# Side-chain replacements in a minibinder against a bacterial Trp-rich protein

The target is a bacterial Trp-rich protein of the TIGR02450 family: MNTFSTDTLLFSKWTKESRHELTERFYLVVACQRDAQGQLQQVVMQDINTLLEQEMDWHELEDPAHWHMGWN

The starting design is a helical minibinder of 90 residues: QKEEIRKKLFEIIDEADRELQANPGSDAPPKAAKKLEVFEPKILVEAAREVWRELSEAGASEDVLAIAAFLIHEAKRLLKEAEEAAASGQ

Computed backbone of the complex, before any changes:
């Protein structure tokens, strides 16, 4: 399980494991969406090669089968 | 106008890099990115993409490329806000 602080997610670097490509894809957290209590809900991940953005549940980053920290 | 924006983007990237190195645990975006709000959003998005491409081709560091990519995100956000304002202001 990936270990990180939700307080330092903004601007963090991530690699997504790819099932359909030979190369790993690199992402940047560009926004953190919090509820009224300040609790993190979703993150906006930007693919740095395509510049496409996706919103996702922050808990998905805890799964090392799909994500690891850093741009190797 | 685009050349002016391009030059400013390089300055903002340098400034933002220094801010993030000084405050690595911050949950806030770099203050330098607020300087993008003075530019025409459609042109800003184009220029930001070009700056990112130039830096990538030049072999810029991962930290510099991350800042450039973040500026593209901010430019797209500003464009969306301008389009929504125009739609509601009709």
């Amino acid at each position: 399980m990936n270990t990180f602080s939700t307080d330092t997610l903004l601007f963090s670097k991530w690699t997504k494991e790819s099932r359909h490509e030979l190369t790993e894809r690199f992402y940047l957290v560009v926004a953190c969406q919090r509820d009224a209590q300040g609790q993190l809900q979703q993150v906006v991940m930007q693919d740095i090669n395509t510049l496409l953005e996706q919103e996702m549940d922050w808990h998905e980053l805890e799964d090392p089968a799909h994500w690891h920290m850093g741009w190797n | 106008q685009k050349e002016e924006i391009r030059k400013k983007l390089f300055e903002i990237i340098d400034e933002a890099d220094r801010e993030l190195q000084a405050n690595p645990g911050s949950d806030a975006p770099p203050k330098a990115a607020k300087k993008l709000e003075v530019f025409e959003p459609k042109i800003l998005v184009e220029a930001a993409r070009e700056v990112w491409r130039e830096l990538s081709e030049a072999g810029a560091s991962e930290d510099v490329l991350a800042i450039a990519a973040f500026l593209i995100h901010e430019a797209k956000r500003l464009l969306k806000e301008a389009e929504e304002a125009a739609a509601s202001g009709q």

The site on the target comprises the strand residues Phe11, Lys13, Phe26, Leu28, Val30, Gln46, Leu51 and Glu53, and the loop residues Ile48, Asn49, Thr50 and Trp71. The binder meets this mixture of hydrophobic and polar groups mainly through helix 4. Every structure and binding effect described here is predicted by computation, not measured.

## 1. Position 73

Leucine in place of His73, on helix 4 of the starting design, is predicted to be damaging. The histidine rests against the target's Val30 and Glu53 and forms a hydrogen bond to the latter. Leucine's side chain cannot make that bond, which may be why the mutant has no reliably modelled binding mode.

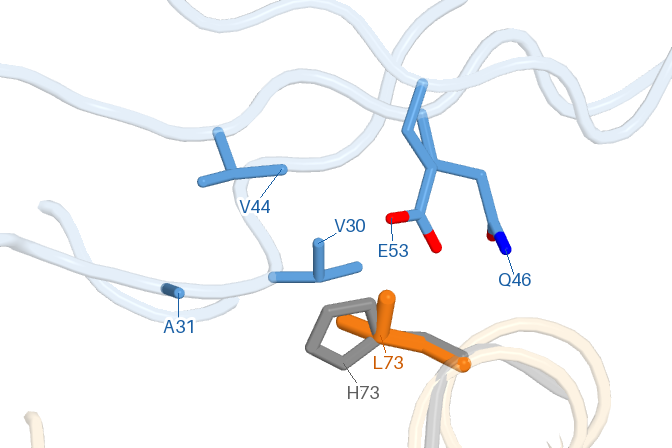
Leucine (orange) in place of His73 (gray), with the mutant overlaid on the earlier pose near target Val30, Gln46 and Glu53 (blue). Here and below, any dashes link polar atoms that lie close in one sampled model; some don't hold up in repeat predictions, and the text doesn't count them.

## 2. Positions 70 and 72

With tyrosine in place of Phe70 and histidine in place of Ile72, the modelled interaction gets much stronger, and this mutant becomes the current lead. Both helix 4 positions keep their target partners: Phe11 and Val30 for 70, Leu51 for 72. Elsewhere, binder Trp52 gains contact with target Asn49 and a hydrogen bond to the Ile48 backbone, binder Asp27 meets target Thr8, and binder Lys76 loses its bond to the target's Leu51 backbone. The binder may sit better overall, but neither replacement can be credited alone.

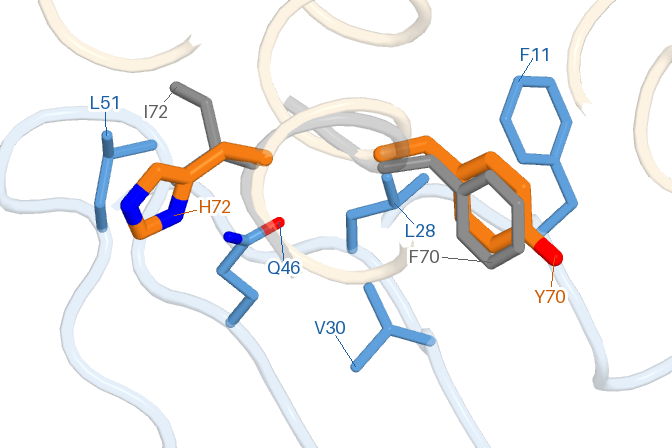
Tyrosine and histidine in place of Phe70 and Ile72, near target Phe11, Val30 and Leu51.

## 3. Position 66

Threonine in place of Ala66 is expected to give a much weaker binder. The alanine, on helix 4, lies against target Trp71, whereas threonine meets Leu28 instead. Its branched side chain probably fits poorly here. Binder Lys76 gains a salt bridge to target Glu53 and recovers its bond to the Leu51 backbone, without offsetting the cost.

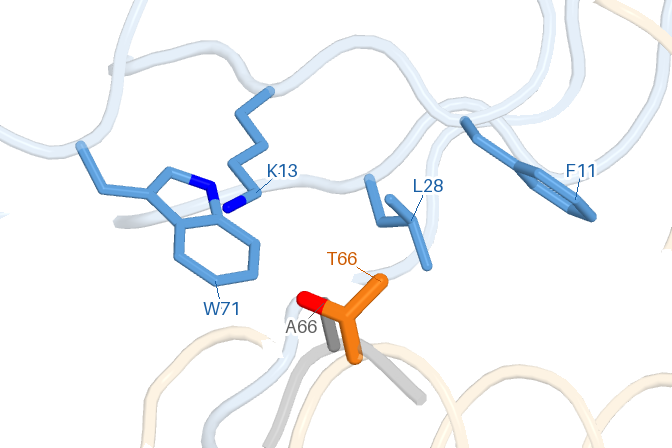
Threonine in place of Ala66, near target Leu28 and Trp71.

## 4. Position 63

Serine in place of Asp63, also on helix 4, is predicted to be severely damaging. The aspartate forms a salt bridge with target Lys13, while the short, neutral serine finds no lasting partner. Other contacts rearrange, but the missing charge pair is the likeliest cause.

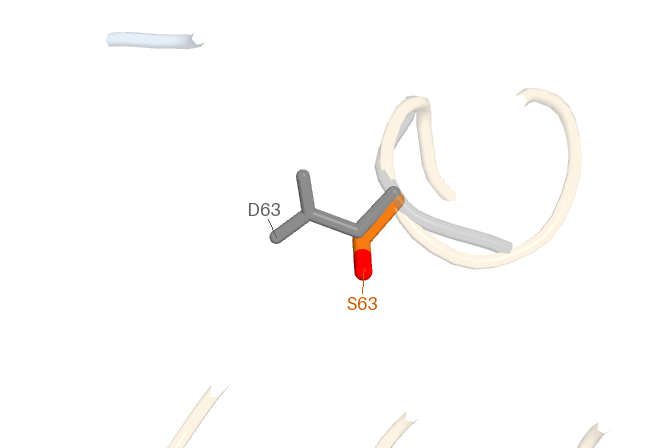
Serine in place of Asp63, with the old binder overlaid on the new pose and no target residue near enough to draw.

## 5. Position 66

Glycine in place of Ala66 is predicted to be highly advantageous, and it is carried into the current lead. Whereas alanine presses against target Trp71, glycine only grazes Leu28, Ile48 and Trp71. The gains lie elsewhere: binder Glu62 reaches target Phe26 and Ile48, and binder Trp52 trades its packing against target Ile48 for Thr50. Removing the methyl group plausibly lets the helix settle closer, outweighing glycine's usual cost to helix stability.

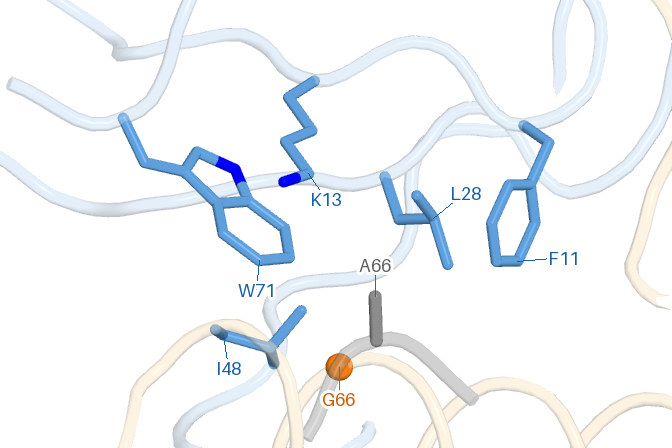
Glycine in place of Ala66, near target Leu28, Ile48 and Trp71.

## 6. Position 66

With leucine in place of Gly66, the modelled interaction gets much weaker. No dependable bound arrangement emerges. Since even glycine brushes target Leu28, Ile48 and Trp71, there is probably no room for leucine, however well its hydrophobic character matches theirs.

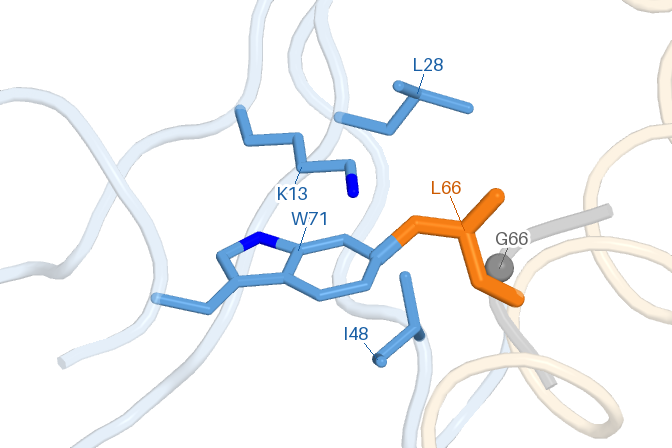
Leucine in place of Gly66, near target Leu28, Ile48 and Trp71.

## 7. Positions 52 and 62

The mutant with isoleucine in place of Trp52 and phenylalanine in place of Glu62 is expected to be a far weaker binder. In the current lead, Trp52 on helix 3 hydrogen-bonds to the target's Ile48 backbone and covers Asn49, Thr50 and Leu51. Glu62 on helix 4 adjoins target Phe26, Ile48 and Trp71. The mutant cannot be placed with confidence. Isoleucine lacks the indole's breadth and hydrogen-bond donor, and phenylalanine may crowd its neighbours, but these effects cannot be separated.

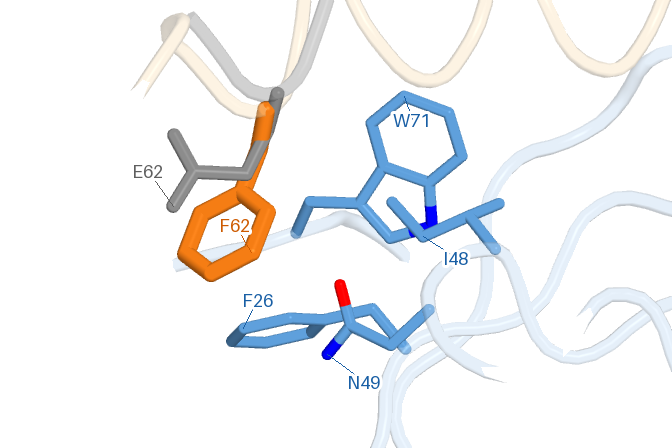
Phenylalanine in place of Glu62, near target Phe26, Ile48 and Trp71.

## 8. Position 63

Valine in place of Asp63 weakens the modelled interaction. The salt bridge to target Lys13 gives way to a glancing contact with Trp71, and binder Glu62 loses touch with target Ile48. Both a polar and a hydrophobic neutral residue thus fall short, suggesting that the negative charge matters.

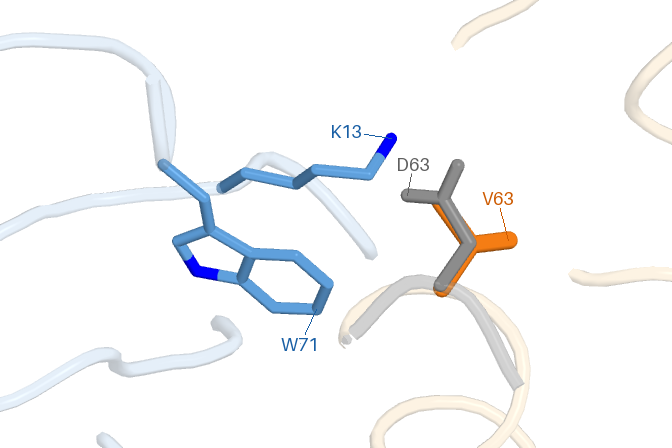
Valine in place of Asp63, near target Lys13 and Trp71.

## 9. Position 70

Arginine in place of Tyr70 is predicted to be damaging. Tyrosine spans target Phe11, Leu28 and Val30, and arginine gives up Val30. Binder Leu20 and Pro29 also part from target Phe11, and the proline from Leu10 as well. A flexible, charged chain probably covers this hydrophobic patch less well than a ring.

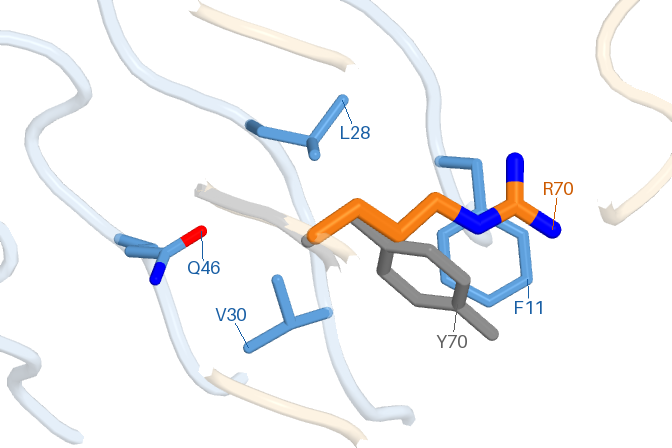
Arginine in place of Tyr70, near target Phe11, Leu28 and Val30.

## 10. Position 29

The mutant with leucine in place of Pro29, on helix 2, is expected to be a stronger binder and becomes the current lead. Proline touches target Leu10 and Phe11, and leucine only Phe11. A backbone hydrogen bond appears between binder Tyr70 and target Gln46, while binder Leu20 leaves target Phe11 and binder His73 loses a bond to the target's Val30 backbone. Leucine may fit the phenyl ring better, though these mixed changes do not clearly explain the gain.

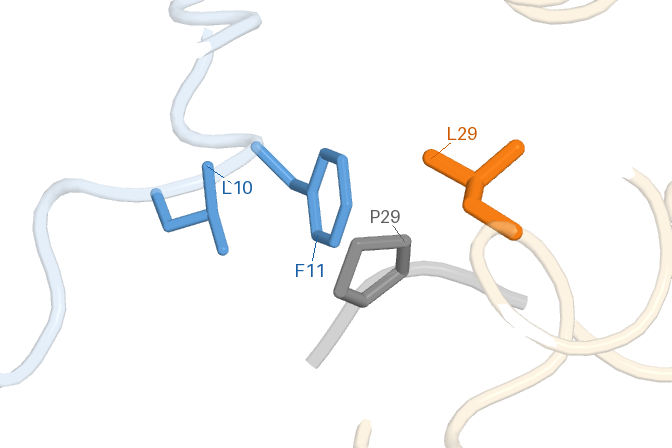
Leucine in place of Pro29, near target Leu10 and Phe11.

## 11. Position 62

Methionine in place of Glu62 is predicted to be tolerated, but brings no advantage and is not retained. It meets the same target residues, Phe26, Ile48 and Trp71, although binder Tyr70 loses its backbone bond to target Gln46. This position appears to supply packing more than charge.

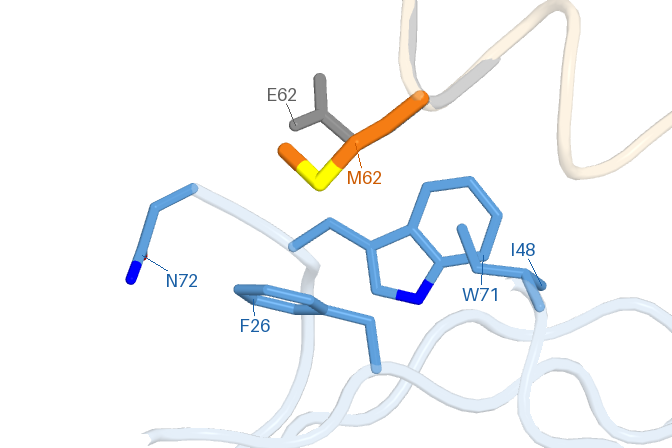
Methionine in place of Glu62, near target Phe26, Ile48 and Trp71.

## 12. Position 73

With asparagine in place of His73, the modelled interaction gets far weaker. Histidine both packs against target Val30 and Glu53 and bonds to the glutamate, whereas the mutant's placement is uncertain. Asparagine can also donate hydrogen bonds, so polarity alone seems insufficient without the ring's reach and shape.

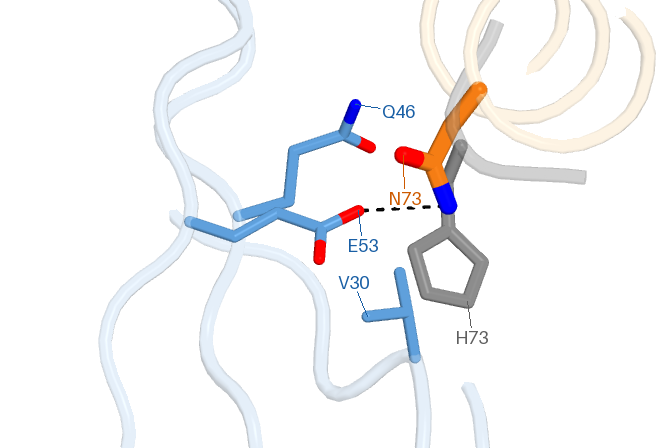
Asparagine in place of His73, near target Val30, Gln46 and Glu53.

## 13. Position 70

A weaker binder is expected with asparagine in place of Tyr70. Packing against target Phe11 and Val30 and the backbone bond to Gln46 are exchanged for contact with Leu28 alone. As with arginine, the result suggests that this patch prefers a broad aromatic surface.

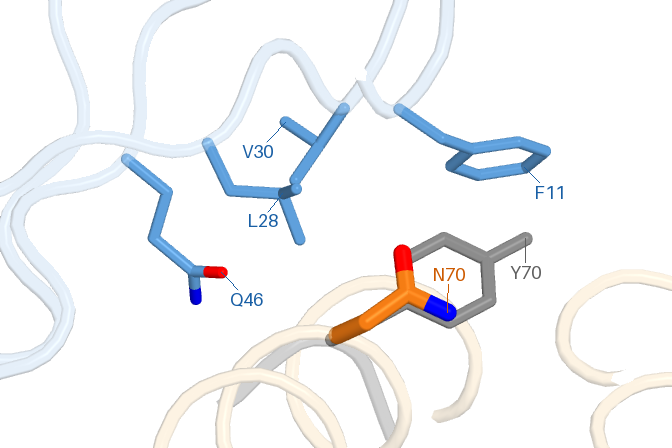
Asparagine in place of Tyr70, near target Phe11, Leu28 and Val30.

## 14. Position 69

Leucine in place of Ala69 is predicted to be very damaging. This helix 4 alanine nestles against target Ile48 and makes a backbone hydrogen bond to Gln46. The mutant yields no trustworthy complex, perhaps because the larger side chain prevents so close an approach.

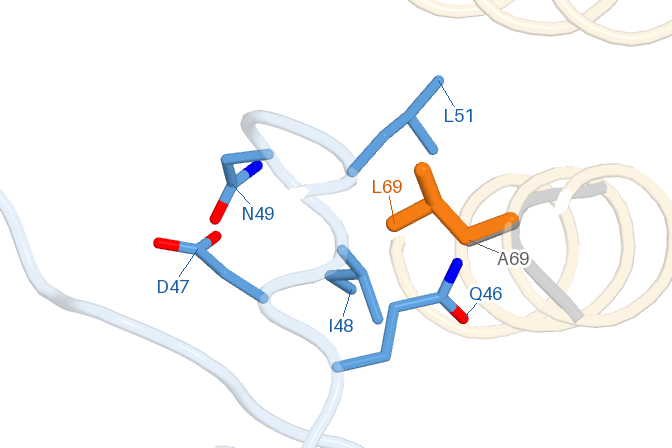
Leucine in place of Ala69, with the mutant overlaid on the earlier pose near target Gln46, Ile48 and Leu51.

## 15. Position 66

Tyrosine in place of Gly66 makes the modelled interaction much weaker. Glycine lightly touches target Leu28, Ile48 and Trp71, but with tyrosine the binder finds no convincing position. Together with threonine and leucine, this points to a strict size limit.

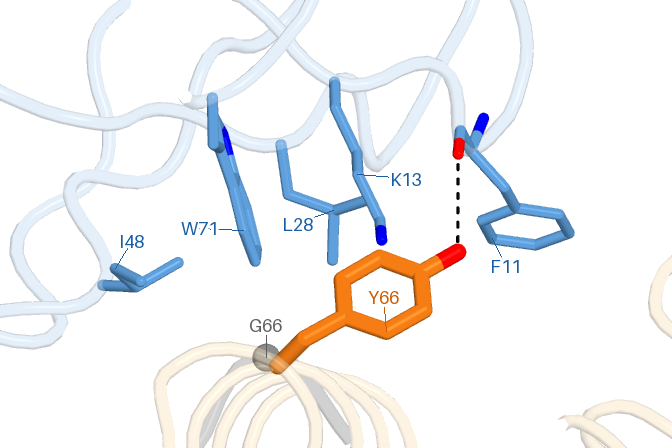
Tyrosine in place of Gly66, near target Leu28, Ile48 and Trp71.

## 16. Position 65

With lysine in place of Leu65, on helix 4, the modelled interaction is essentially unchanged, and the current lead stands. Leucine only skims target Ile48 and Asn49, while lysine forms a hydrogen bond to Asn49. Such a peripheral bond may add little because water competes for both partners.

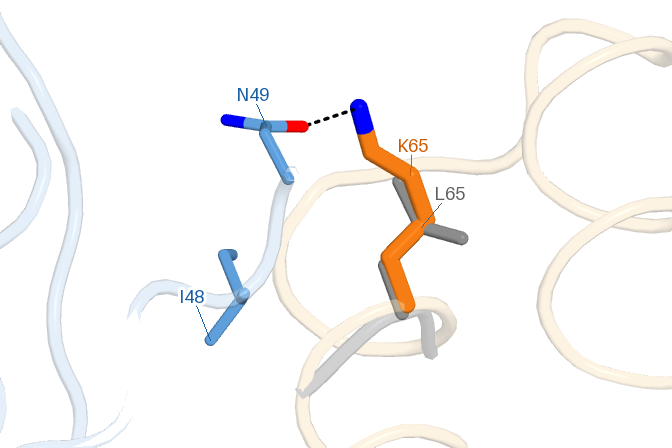
Lysine in place of Leu65, near target Ile48 and Asn49.

## 17. Positions 52 and 70

Methionine in place of Trp52, combined with threonine in place of Tyr70, is predicted to be severely damaging. The tryptophan lies along the target from Ile48 to Leu51, and the tyrosine over Phe11 and Val30. Without these rings, no reliable complex is obtained. Lost aromatic packing is a plausible cause, though each replacement's share is unknown.

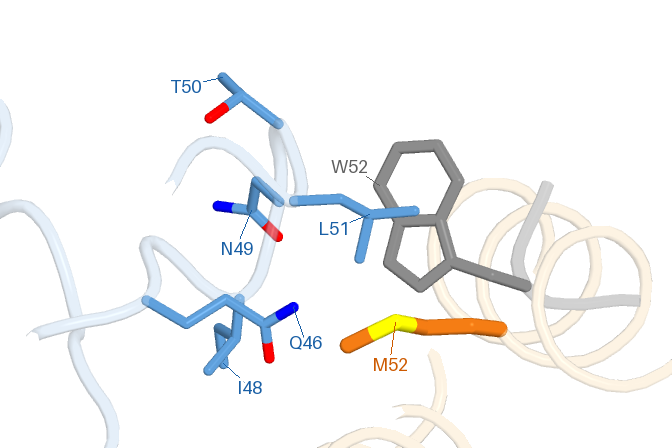
Methionine in place of Trp52, near target Ile48, Asn49, Thr50 and Leu51.

## 18. Positions 62 and 73

The mutant with asparagine in place of Glu62 and valine in place of His73 is expected to be a weaker binder. Asparagine preserves the contacts with target Phe26, Ile48 and Trp71. Valine touches target Val30, Gln46 and Glu53 but makes no hydrogen bond to Glu53, and binder Tyr70 loses its backbone bond to target Gln46. The earlier mutants cast suspicion on position 73, although this pair does not isolate it.

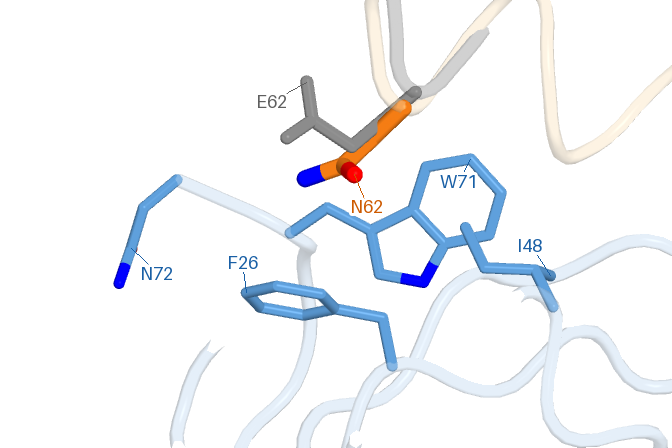
Asparagine in place of Glu62, near target Phe26, Ile48 and Trp71.

## 19. Position 49

Leucine in place of the binder's Arg49, on helix 3, is predicted to be tolerated and is not carried forward. Either side chain makes only marginal contact with target Leu51, which probably explains why removing the charge matters so little.

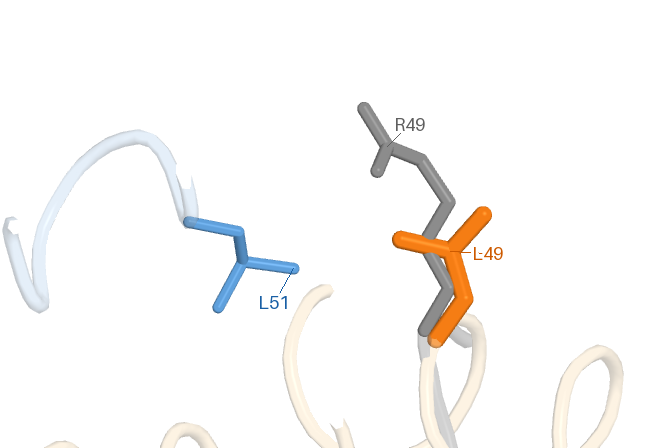
Leucine in place of binder Arg49, near target Leu51.

## The final design and what the target favors

The best design overall is mutant 10: QKEEIRKKLFEIIDEADRELQANPGSDALPKAAKKLEVFEPKILVEAAREVWRELSEAGASEDVLGIAAYLHHEAKRLLKEAEEAAASGQ

It differs from the start by Leu29, Gly66, Tyr70 and His72. Its interface is modelled with confidence, and it is expected to be a much stronger binder than the starting design.

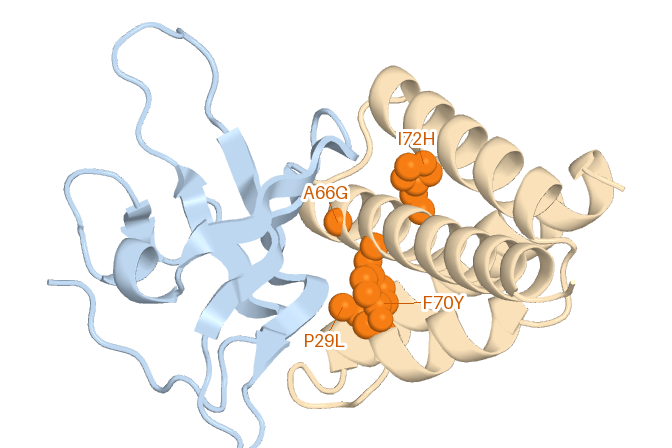
The final complex, with the target pale blue, the binder pale orange and the side chains that differ from the start as orange spheres.

The predictions favor a helix 4 with small residues where it runs closest to the target: glycine at 66, facing target Leu28, Ile48 and Trp71, and alanine at 69, against target Ile48. They also favor an aromatic ring at 70 over target Phe11 and Val30, with binder Leu29 and Pro30 likewise meeting Phe11. The preferred polar partners are aspartate at 63 for target Lys13 and histidine at 73 for target Glu53.

Binder Trp52, along the target's Ile48 loop, and binder His72, against target Leu51, also belong to the favored interface, although neither position is varied alone. Position 62 packs about equally well as glutamate or methionine, and the binder's peripheral positions 49 and 65 tolerate the charge changes tried. The predictions argue against adding bulk at 66 or 69, neutralizing 63, and giving up the rings at 70 or 73.